The target is a protein from Actinomycetes annotated as Suppressor of fused (SUFU), possibly a single domain of it.

Target sequence: MDLINLSDADNSVRMHVLGRRGPGVLPVHDLLDAEIIVESSFIRGCLNVCFYLSDLEEWSLALDALSVGQNVEWLDSGNGPAIRIELPSDDCDVPVVFIEDASGSNTSATIPIVLDDGWIEEQREHLRGVVRTWPSEVLKMSPGAYEWRR

The site combines a largely hydrophobic stretch from Val25 to Leu31, a strand carrying Cys50 and Tyr52, and a hairpin from Lys140 to Trp148.

The starting design is a 66-residue minibinder: SELSPVIILSAVDVEEFRGYPLPFLNDMLKELQEIKEYAEEEGDQEAIALAEKKIAELKAIMKAKQ

Predicted complex (target, then binder):
Amino acid sequence: MDLINLSDADNSVRMHVLGRRGPGVLPVHDLLDAEIIVESSFIRGCLNVCFYLSDLEEWSLALDALSVGQNVEWLDSGNGPAIRIELPSDDCDVPVVFIEDASGSNTSATIPIVLDDGWIEEQREHLRGVVRTWPSEVLKMSPGAYEWRR
Amino acid sequence: SELSPVIILSAVDVEEFRGYPLPFLNDMLKELQEIKEYAEEEGDQEAIALAEKKIAELKAIMKAKQ
Repeated sequence: MDLINLSDADNSVRMHVLGRRGPGVLPVHDLLDAEIIVESSFIRGCLNVCFYLSDLEEWSLALDALSVGQNVEWLDSGNGPAIRIELPSDDCDVPVVFIEDASGSNTSATIPIVLDDGWIEEQREHLRGVVRTWPSEVLKMSPGAYEWRR
Repeated sequence: SELSPVIILSAVDVEEFRGYPLPFLNDMLKELQEIKEYAEEEGDQEAIALAEKKIAELKAIMKAKQ
């Protein structure tokens, strides 16, 4: 199931969610495994990522920021690959997706993508699908106190 | 409304963390230590002993990855 799917005829950036690594017993178990897949006519790359379900809230905020014309960074905590999106400006007519593997190979990809006007709402639909498929399984009520969600 | 520490700790399978990156294991260790502290405040000796067991198992995994 894709969380992110940005593509045109030549280039694509996807984040494909693989699922929960283990049962959500503690909040710090509530992790999703995913792959960042970059494709173009001459290269293909794949990066493994792991993130907390709380990072999906930050992605939702990033989509809101994009919708009002702001550039964004996501997963930029240094624990793995980071994603940055720069919107068109006077100097560049195309959105650009940057992927940086700073904590791994120290390489990066810069992927321009021609996106239709509804592309942000399409990512919101993907996000809703991911949250519905892998909802939070544990709530922290106070230090040392938890409640499981079925 | 909230789970007892013994129930939570019994459900934690530390061997499943072996594939996790160290930063996530550090977060896990902090969470287990908080549960132990809560159990100590409540005087829950069974939960304290189980928390100590899980913490020791996690530390062994973390040491093996270094």

All structures and outcomes here come from computation, with nothing measured at the bench. Each variant is compared with the parent sequence, meaning the best design so far, and its mutations carry forward only if it scores above that parent.

## Variant 1: positions 12 and 31

The binder gets tyrosine in place of Val12 and tryptophan in place of Glu31. Val12, in a loop, touches target Leu26. Glu31, in helix 3, forms a salt bridge with target Lys140 and a hydrogen bond to Tyr146.

The pair scores below the parent sequence. No reliable pose emerges, and the effects of the two mutations cannot be separated.

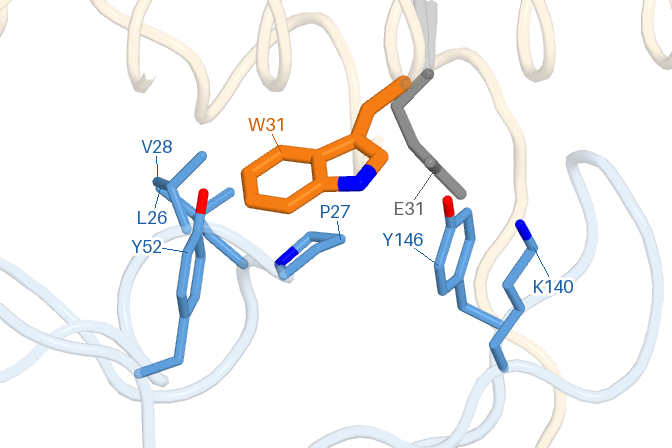
Tryptophan (orange) in place of Glu31 (gray), with target residues including Lys140 and Tyr146 in blue. Dashes in these pictures mark polar contacts in a single prediction; some don't hold up in repeat predictions, and the text doesn't count them.

## Variant 2: position 31

Phenylalanine goes in place of Glu31, the partner of target Lys140 and Tyr146. This scores below the parent, and its placement on the target is uncertain. Phenylalanine cannot make glutamate's polar bonds, which may be the cost.

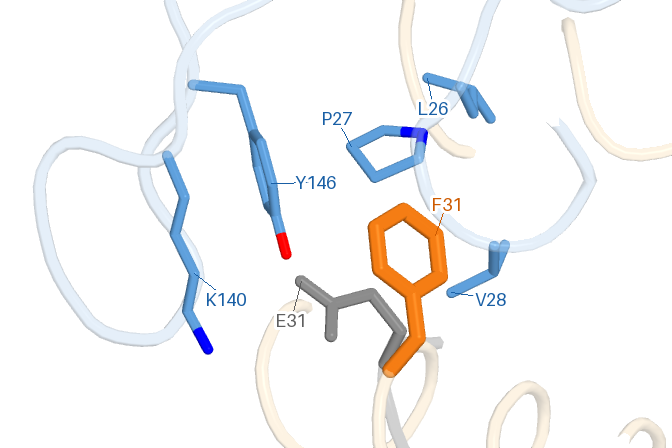
Phenylalanine in place of Glu31, near target Lys140 and Tyr146.

## Variant 3: position 2

In the N-terminal loop, proline goes in place of Glu2, which only grazes target Met141, Ala145 and Tyr146.

The variant scores far above the parent and replaces it. Pro2 rests on target Ala145, and binder Ser1 gains a backbone hydrogen bond to target Glu147. Proline restricts backbone rotation, so it probably holds the loop in a shape that fits the hairpin.

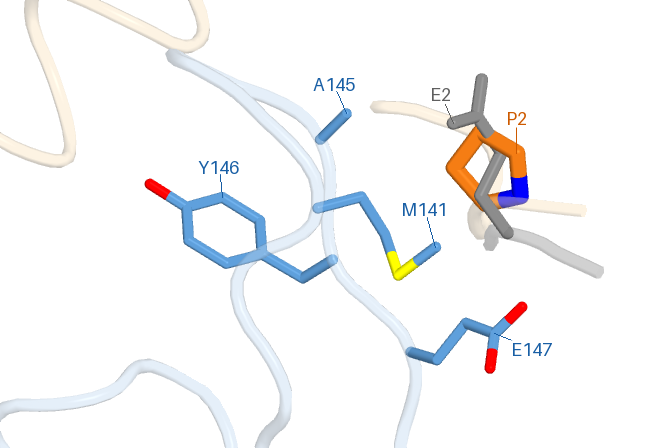
Proline in place of Glu2, beside target Ala145 and Glu147.

## Variant 4: positions 3 and 8

This variant has tyrosine in place of Leu3 and phenylalanine in place of Ile8. Leu3 bonds backbone to backbone with target Tyr146 and lies against Glu147 and Trp148. Ile8, in helix 1, touches the same tyrosine.

It scores far below the parent. Phe8 reaches target Tyr146 and Trp148, but Tyr3 makes no lasting contact, and binder Ser1 and Pro2 lose their holds. Either ring could be dislodging the N-terminal loop.

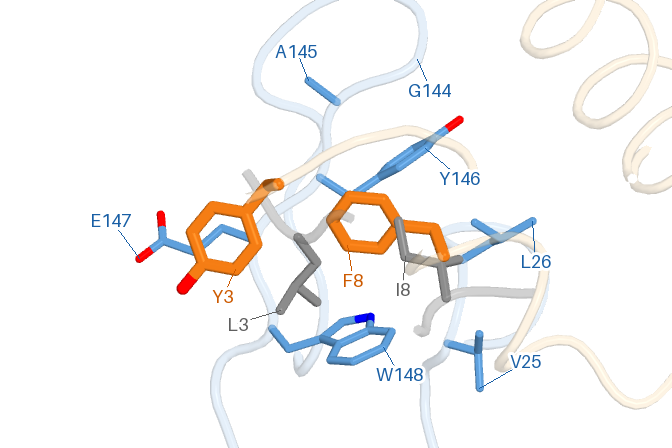
Tyrosine in place of Leu3 and phenylalanine in place of Ile8, near target Tyr146 and Trp148.

## Variant 5: position 28

Aspartate goes in place of Met28, a helix 3 residue leaning on target Val28. The result scores below the parent. Aspartate still meets the valine, but binder Phe17 no longer does. Burying a charge against this nonpolar surface is probably unfavorable.

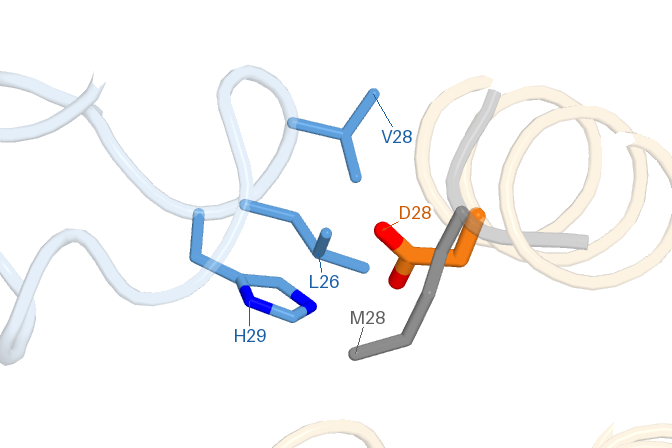
Aspartate in place of Met28, facing target Val28 and His29.

## Variant 6: position 38

Farther along helix 3, arginine goes in place of Tyr38, which covers target Gly144 at the hairpin's turn.

Scoring above the parent, this mutation is kept. Arg38 retains the contact and adds a hydrogen bond to the glycine's backbone. A long, flexible donor seems well suited to an exposed turn.

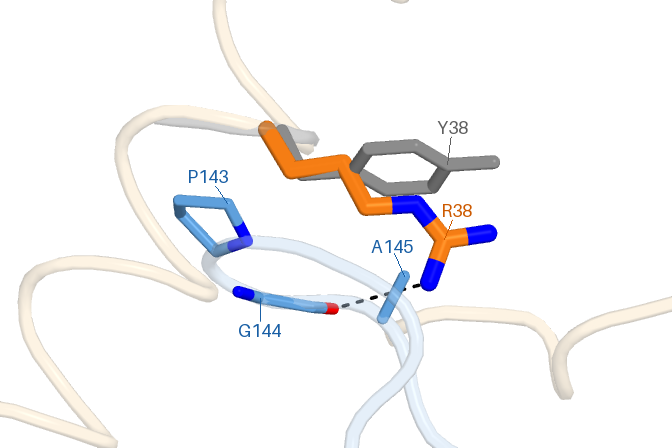
Arginine in place of Tyr38, by target Pro143, Gly144 and Ala145.

## Variant 7: position 31

Phenylalanine in place of Glu31 returns, now alongside Pro2 and Arg38. Here the glutamate bonds to target Lys140 and Tyr146 and also touches Leu26 and Pro27.

The variant scores far below the parent. Phe31 settles against target Val28 and Tyr146, while the binder shifts and its Pro2 and Ile7 lose their hairpin contacts. The ring apparently fits only at the expense of packing elsewhere.

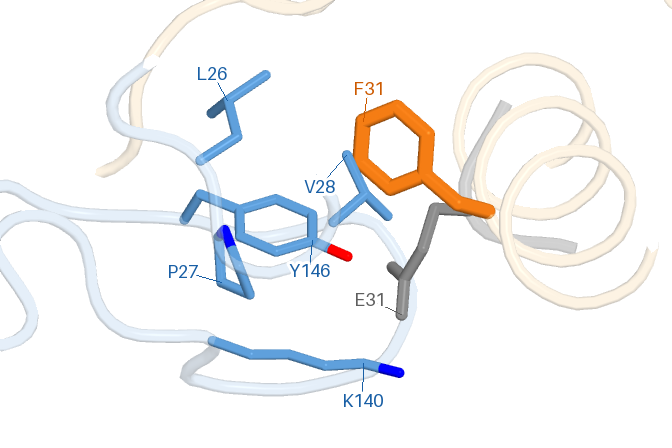
Phenylalanine in place of Glu31, among target Val28, Lys140 and Tyr146.

## Variant 8: position 7

Helix 1 receives glutamate in place of Ile7, which sits against target Trp148. This scores below the parent. Glu7 hardly reaches the tryptophan, suggesting that the broad indole ring needs a hydrophobic partner here.

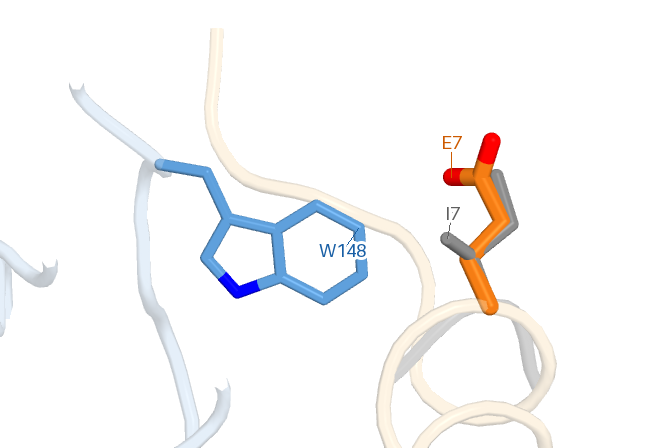
Glutamate in place of Ile7, next to target Trp148.

## Variant 9: position 31

Glutamine in place of Glu31 keeps the side chain's size but removes the charge that pairs with target Lys140.

It scores above the parent and is carried forward. Gln31 gives up the bonds to target Lys140 and Tyr146, lies along Leu26, Pro27 and Val28, and hydrogen bonds to the Val28 backbone. Binder Leu32 also reaches target Leu26. An amide can both donate and accept hydrogen bonds and is easier to bury than a carboxylate, which may outweigh the lost salt bridge.

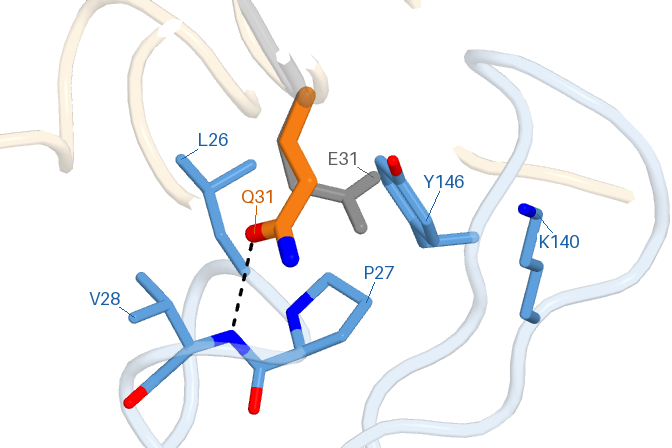
Glutamine in place of Glu31, with target Pro27, Val28 and Lys140.

## Variant 10: position 31

Tyrosine goes in place of Gln31, the residue bonded to the backbone of target Val28. The design scores far below the parent. Tyr31 touches the same target residues without that bond, and binder Ile7 and Ala11 leave target Trp148. A slim polar side chain seems to suit this spot better than a ring.

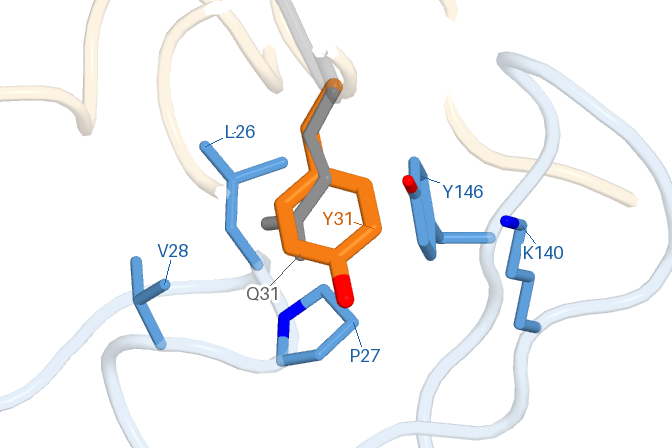
Tyrosine in place of Gln31, near target Leu26, Pro27 and Val28.

## Variant 11: position 32

Next door, tyrosine goes in place of Leu32, which contacts target Leu26. This one scores far below the parent. Tyr32 keeps that contact, but binder Val12 moves from target Leu26 to Val25 and His29, and binder Phe17 loses target Val28. The extra bulk probably disturbs neighboring packing.

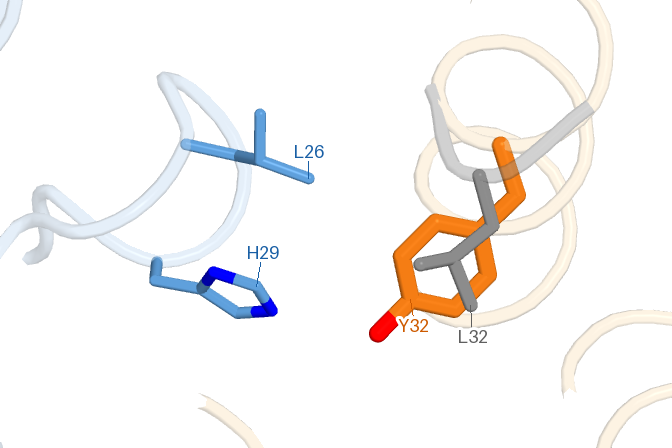
Tyrosine in place of Leu32, beside target Leu26 and His29.

## Variant 12: position 2

The mutation is arginine in place of Pro2, which rests on target Ala145. It scores far below the parent. Arg2 only skims the hairpin, and binder Ser1 loses its bond to target Glu147. Both charged residues tried here trail proline, consistent with loop shape mattering more than charge.

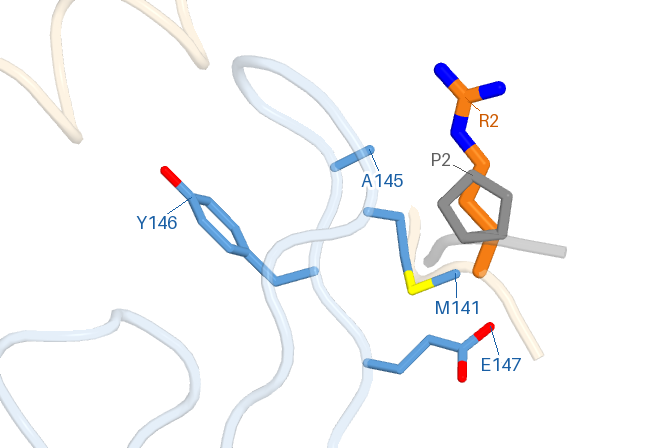
Arginine in place of Pro2, near target Ala145, Tyr146 and Glu147.

## Variant 13: positions 28 and 62

Alanine goes in place of Met28, which touches target Val28, and isoleucine in place of Met62, a helix 4 residue with no consistent target contact.

Together they score above the parent, and both are kept. Ala28 just brushes the valine, and Ile62 stays off the interface. Binder Phe24 now reaches target Val28, while binder Glu16 and the Gly19 backbone hydrogen bond to target His29 and Arg21, respectively. A smaller residue 28 may let its neighbors settle closer, but neither mutation is tested alone.

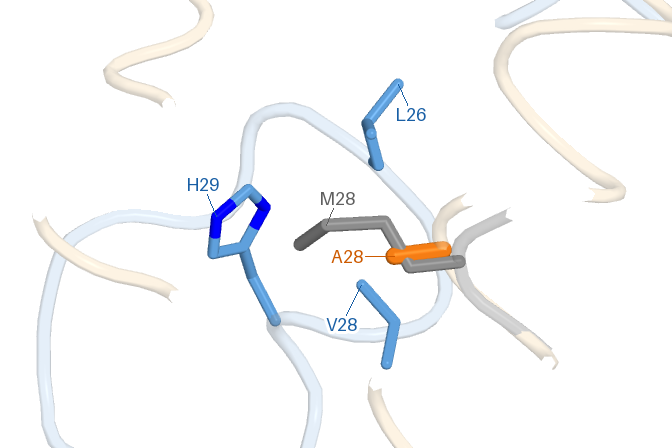
Alanine in place of Met28, facing target Leu26, Val28 and His29.

## Variant 14: position 34

Tyrosine goes in place of Glu34, which pairs with target Lys140 and touches Pro143 from helix 3. The variant scores about level with the parent, so glutamate stays. Tyr34 keeps only the proline contact, suggesting that the salt bridge is dispensable or that ring packing compensates.

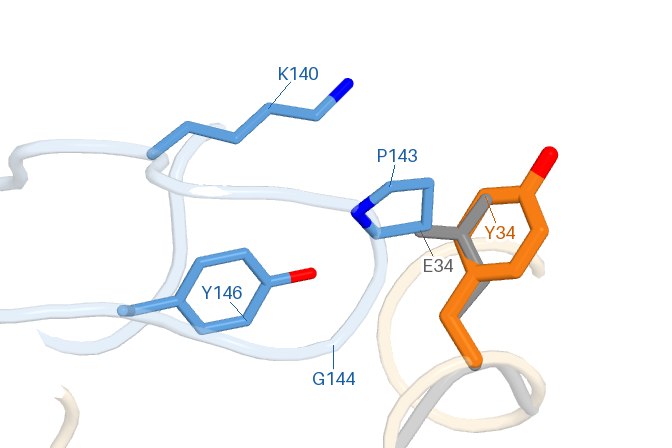
Tyrosine in place of Glu34, by target Lys140 and Pro143.

## Variant 15: position 17

Helix 2 gets serine in place of Phe17, whose ring covers target Val28 and His29. This scores below the parent. Ser17 scarcely meets the histidine, and binder Glu16 loses its bond to it. Serine is probably too small to fill the space.

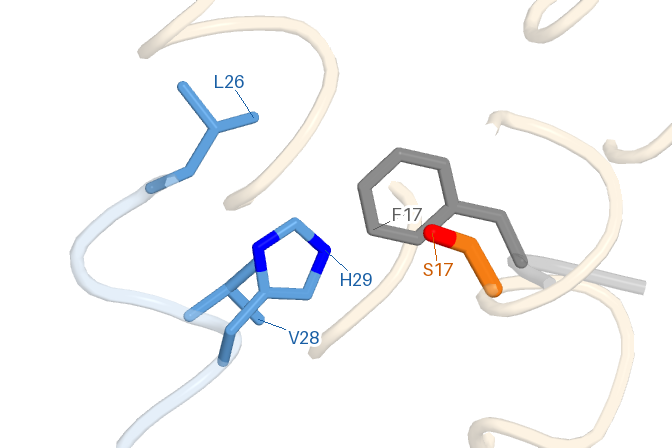
Serine in place of Phe17, near target Val28 and His29.

## Variant 16: position 3

Proline goes in place of Leu3, the backbone partner of target Tyr146. The change scores below the parent. Pro3 still touches target Trp148, but the backbone bond is gone. Proline has no amide hydrogen, which likely prevents pairing with the strand's edge.

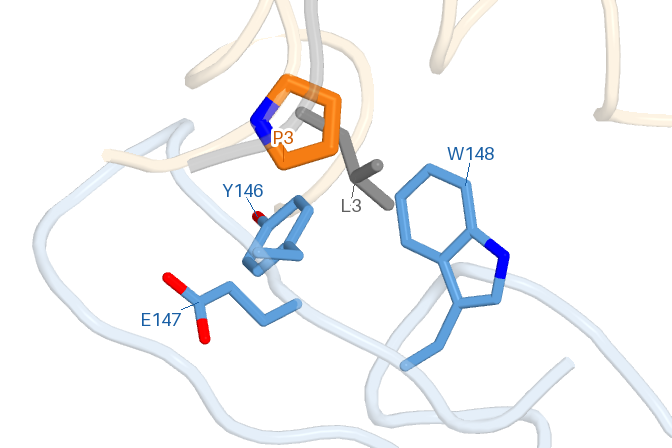
Proline in place of Leu3, along target Tyr146, Glu147 and Trp148.

## Variant 17: positions 1 and 28

This variant combines glutamine in place of Ser1, which has a backbone hydrogen bond to target Glu147, with leucine in place of Ala28, which grazes target Val28.

The combination scores far below the parent. Leu28 contacts the valine, but Gln1 lacks the bond, and binder Leu3, Ile7 and Ile8 lose packing against the hairpin's aromatic rings. Either mutation might be unseating that end.

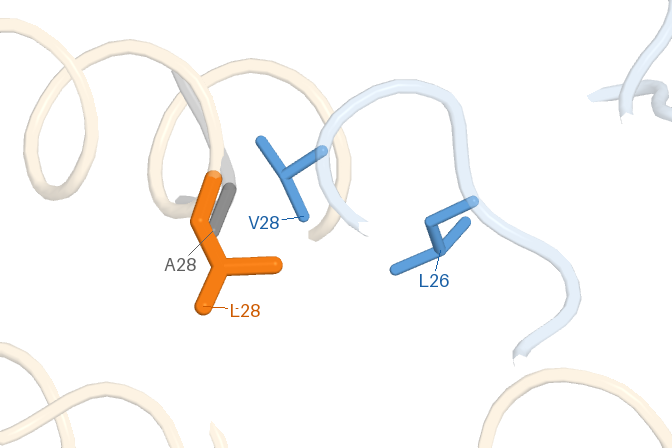
Leucine in place of Ala28, beside target Leu26 and Val28.

## Variant 18: position 11

Phenylalanine goes in place of Ala11, which touches target Val25 and Trp148 from helix 1. It scores roughly even with the parent and is not kept. Phe11 meets the same residues, so there appears to be room for a ring but little to gain.

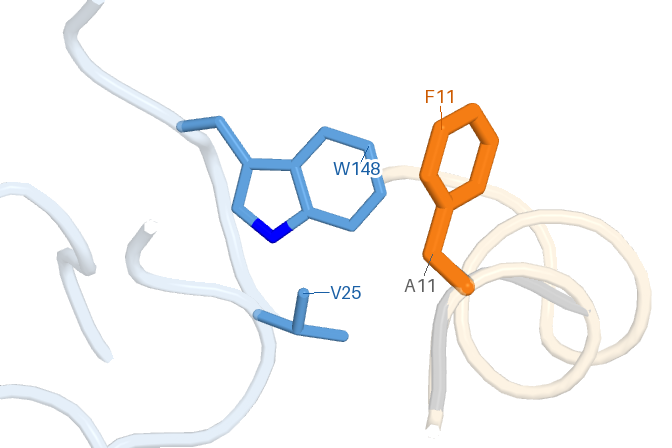
Phenylalanine in place of Ala11, with target Val25 and Trp148.

## Variant 19: position 19

In helix 2, glutamine goes in place of Gly19, whose backbone bonds to target Arg21. Variant and parent score about the same, and glycine stays. The bond persists, presumably because it needs no particular side chain.

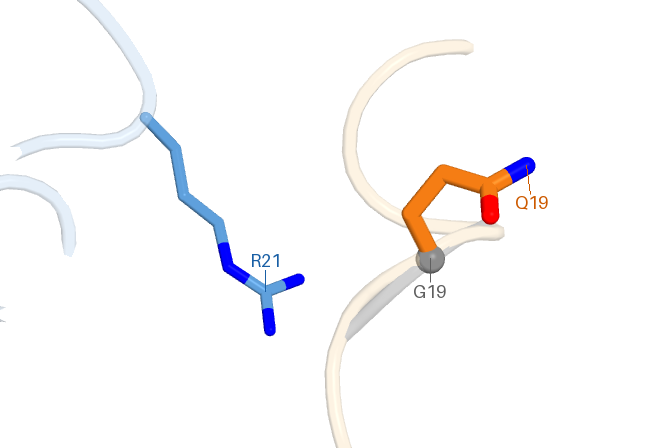
Glutamine in place of Gly19, next to target Arg21.

## What this target wants

The best design is variant 13, which carries Pro2, Ala28, Gln31, Arg38 and Ile62. It scores far above the start, and its interface is predicted with confidence.

Final sequence: SPLSPVIILSAVDVEEFRGYPLPFLNDALKQLQEIKERAEEEGDQEAIALAEKKIAELKAIIKAKQ

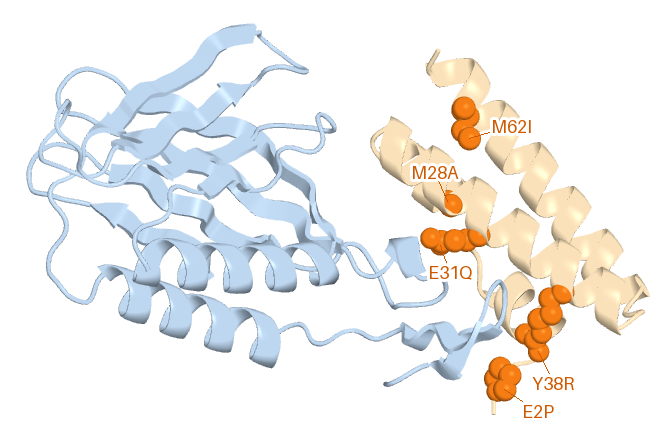
The final complex, with the target pale blue, the binder pale orange and side chains that differ from the start as orange spheres.

At the target's hairpin, the predictions favor a binder with proline at 2, leucine at 3 with its backbone free to pair with target Tyr146, and a hydrophobic residue at 7 against target Trp148. Arginine at 38 supplies a hydrogen bond to the turn.

Around target Leu26 to His29, they favor a large hydrophobic side chain at binder position 17, a neutral amide at 31 and leucine at 32. Binder Phe24 also packs here, though it is never varied, and alanine at 28 is supported only together with Ile62. Positions 11, 19 and 34 tolerate the substitutions tried.

For predicted binding, avoid aromatic rings at 31 or 32, rings at 3 and 8 together, acidic residues at 7 or 28, charged residues at 2, and proline at 3.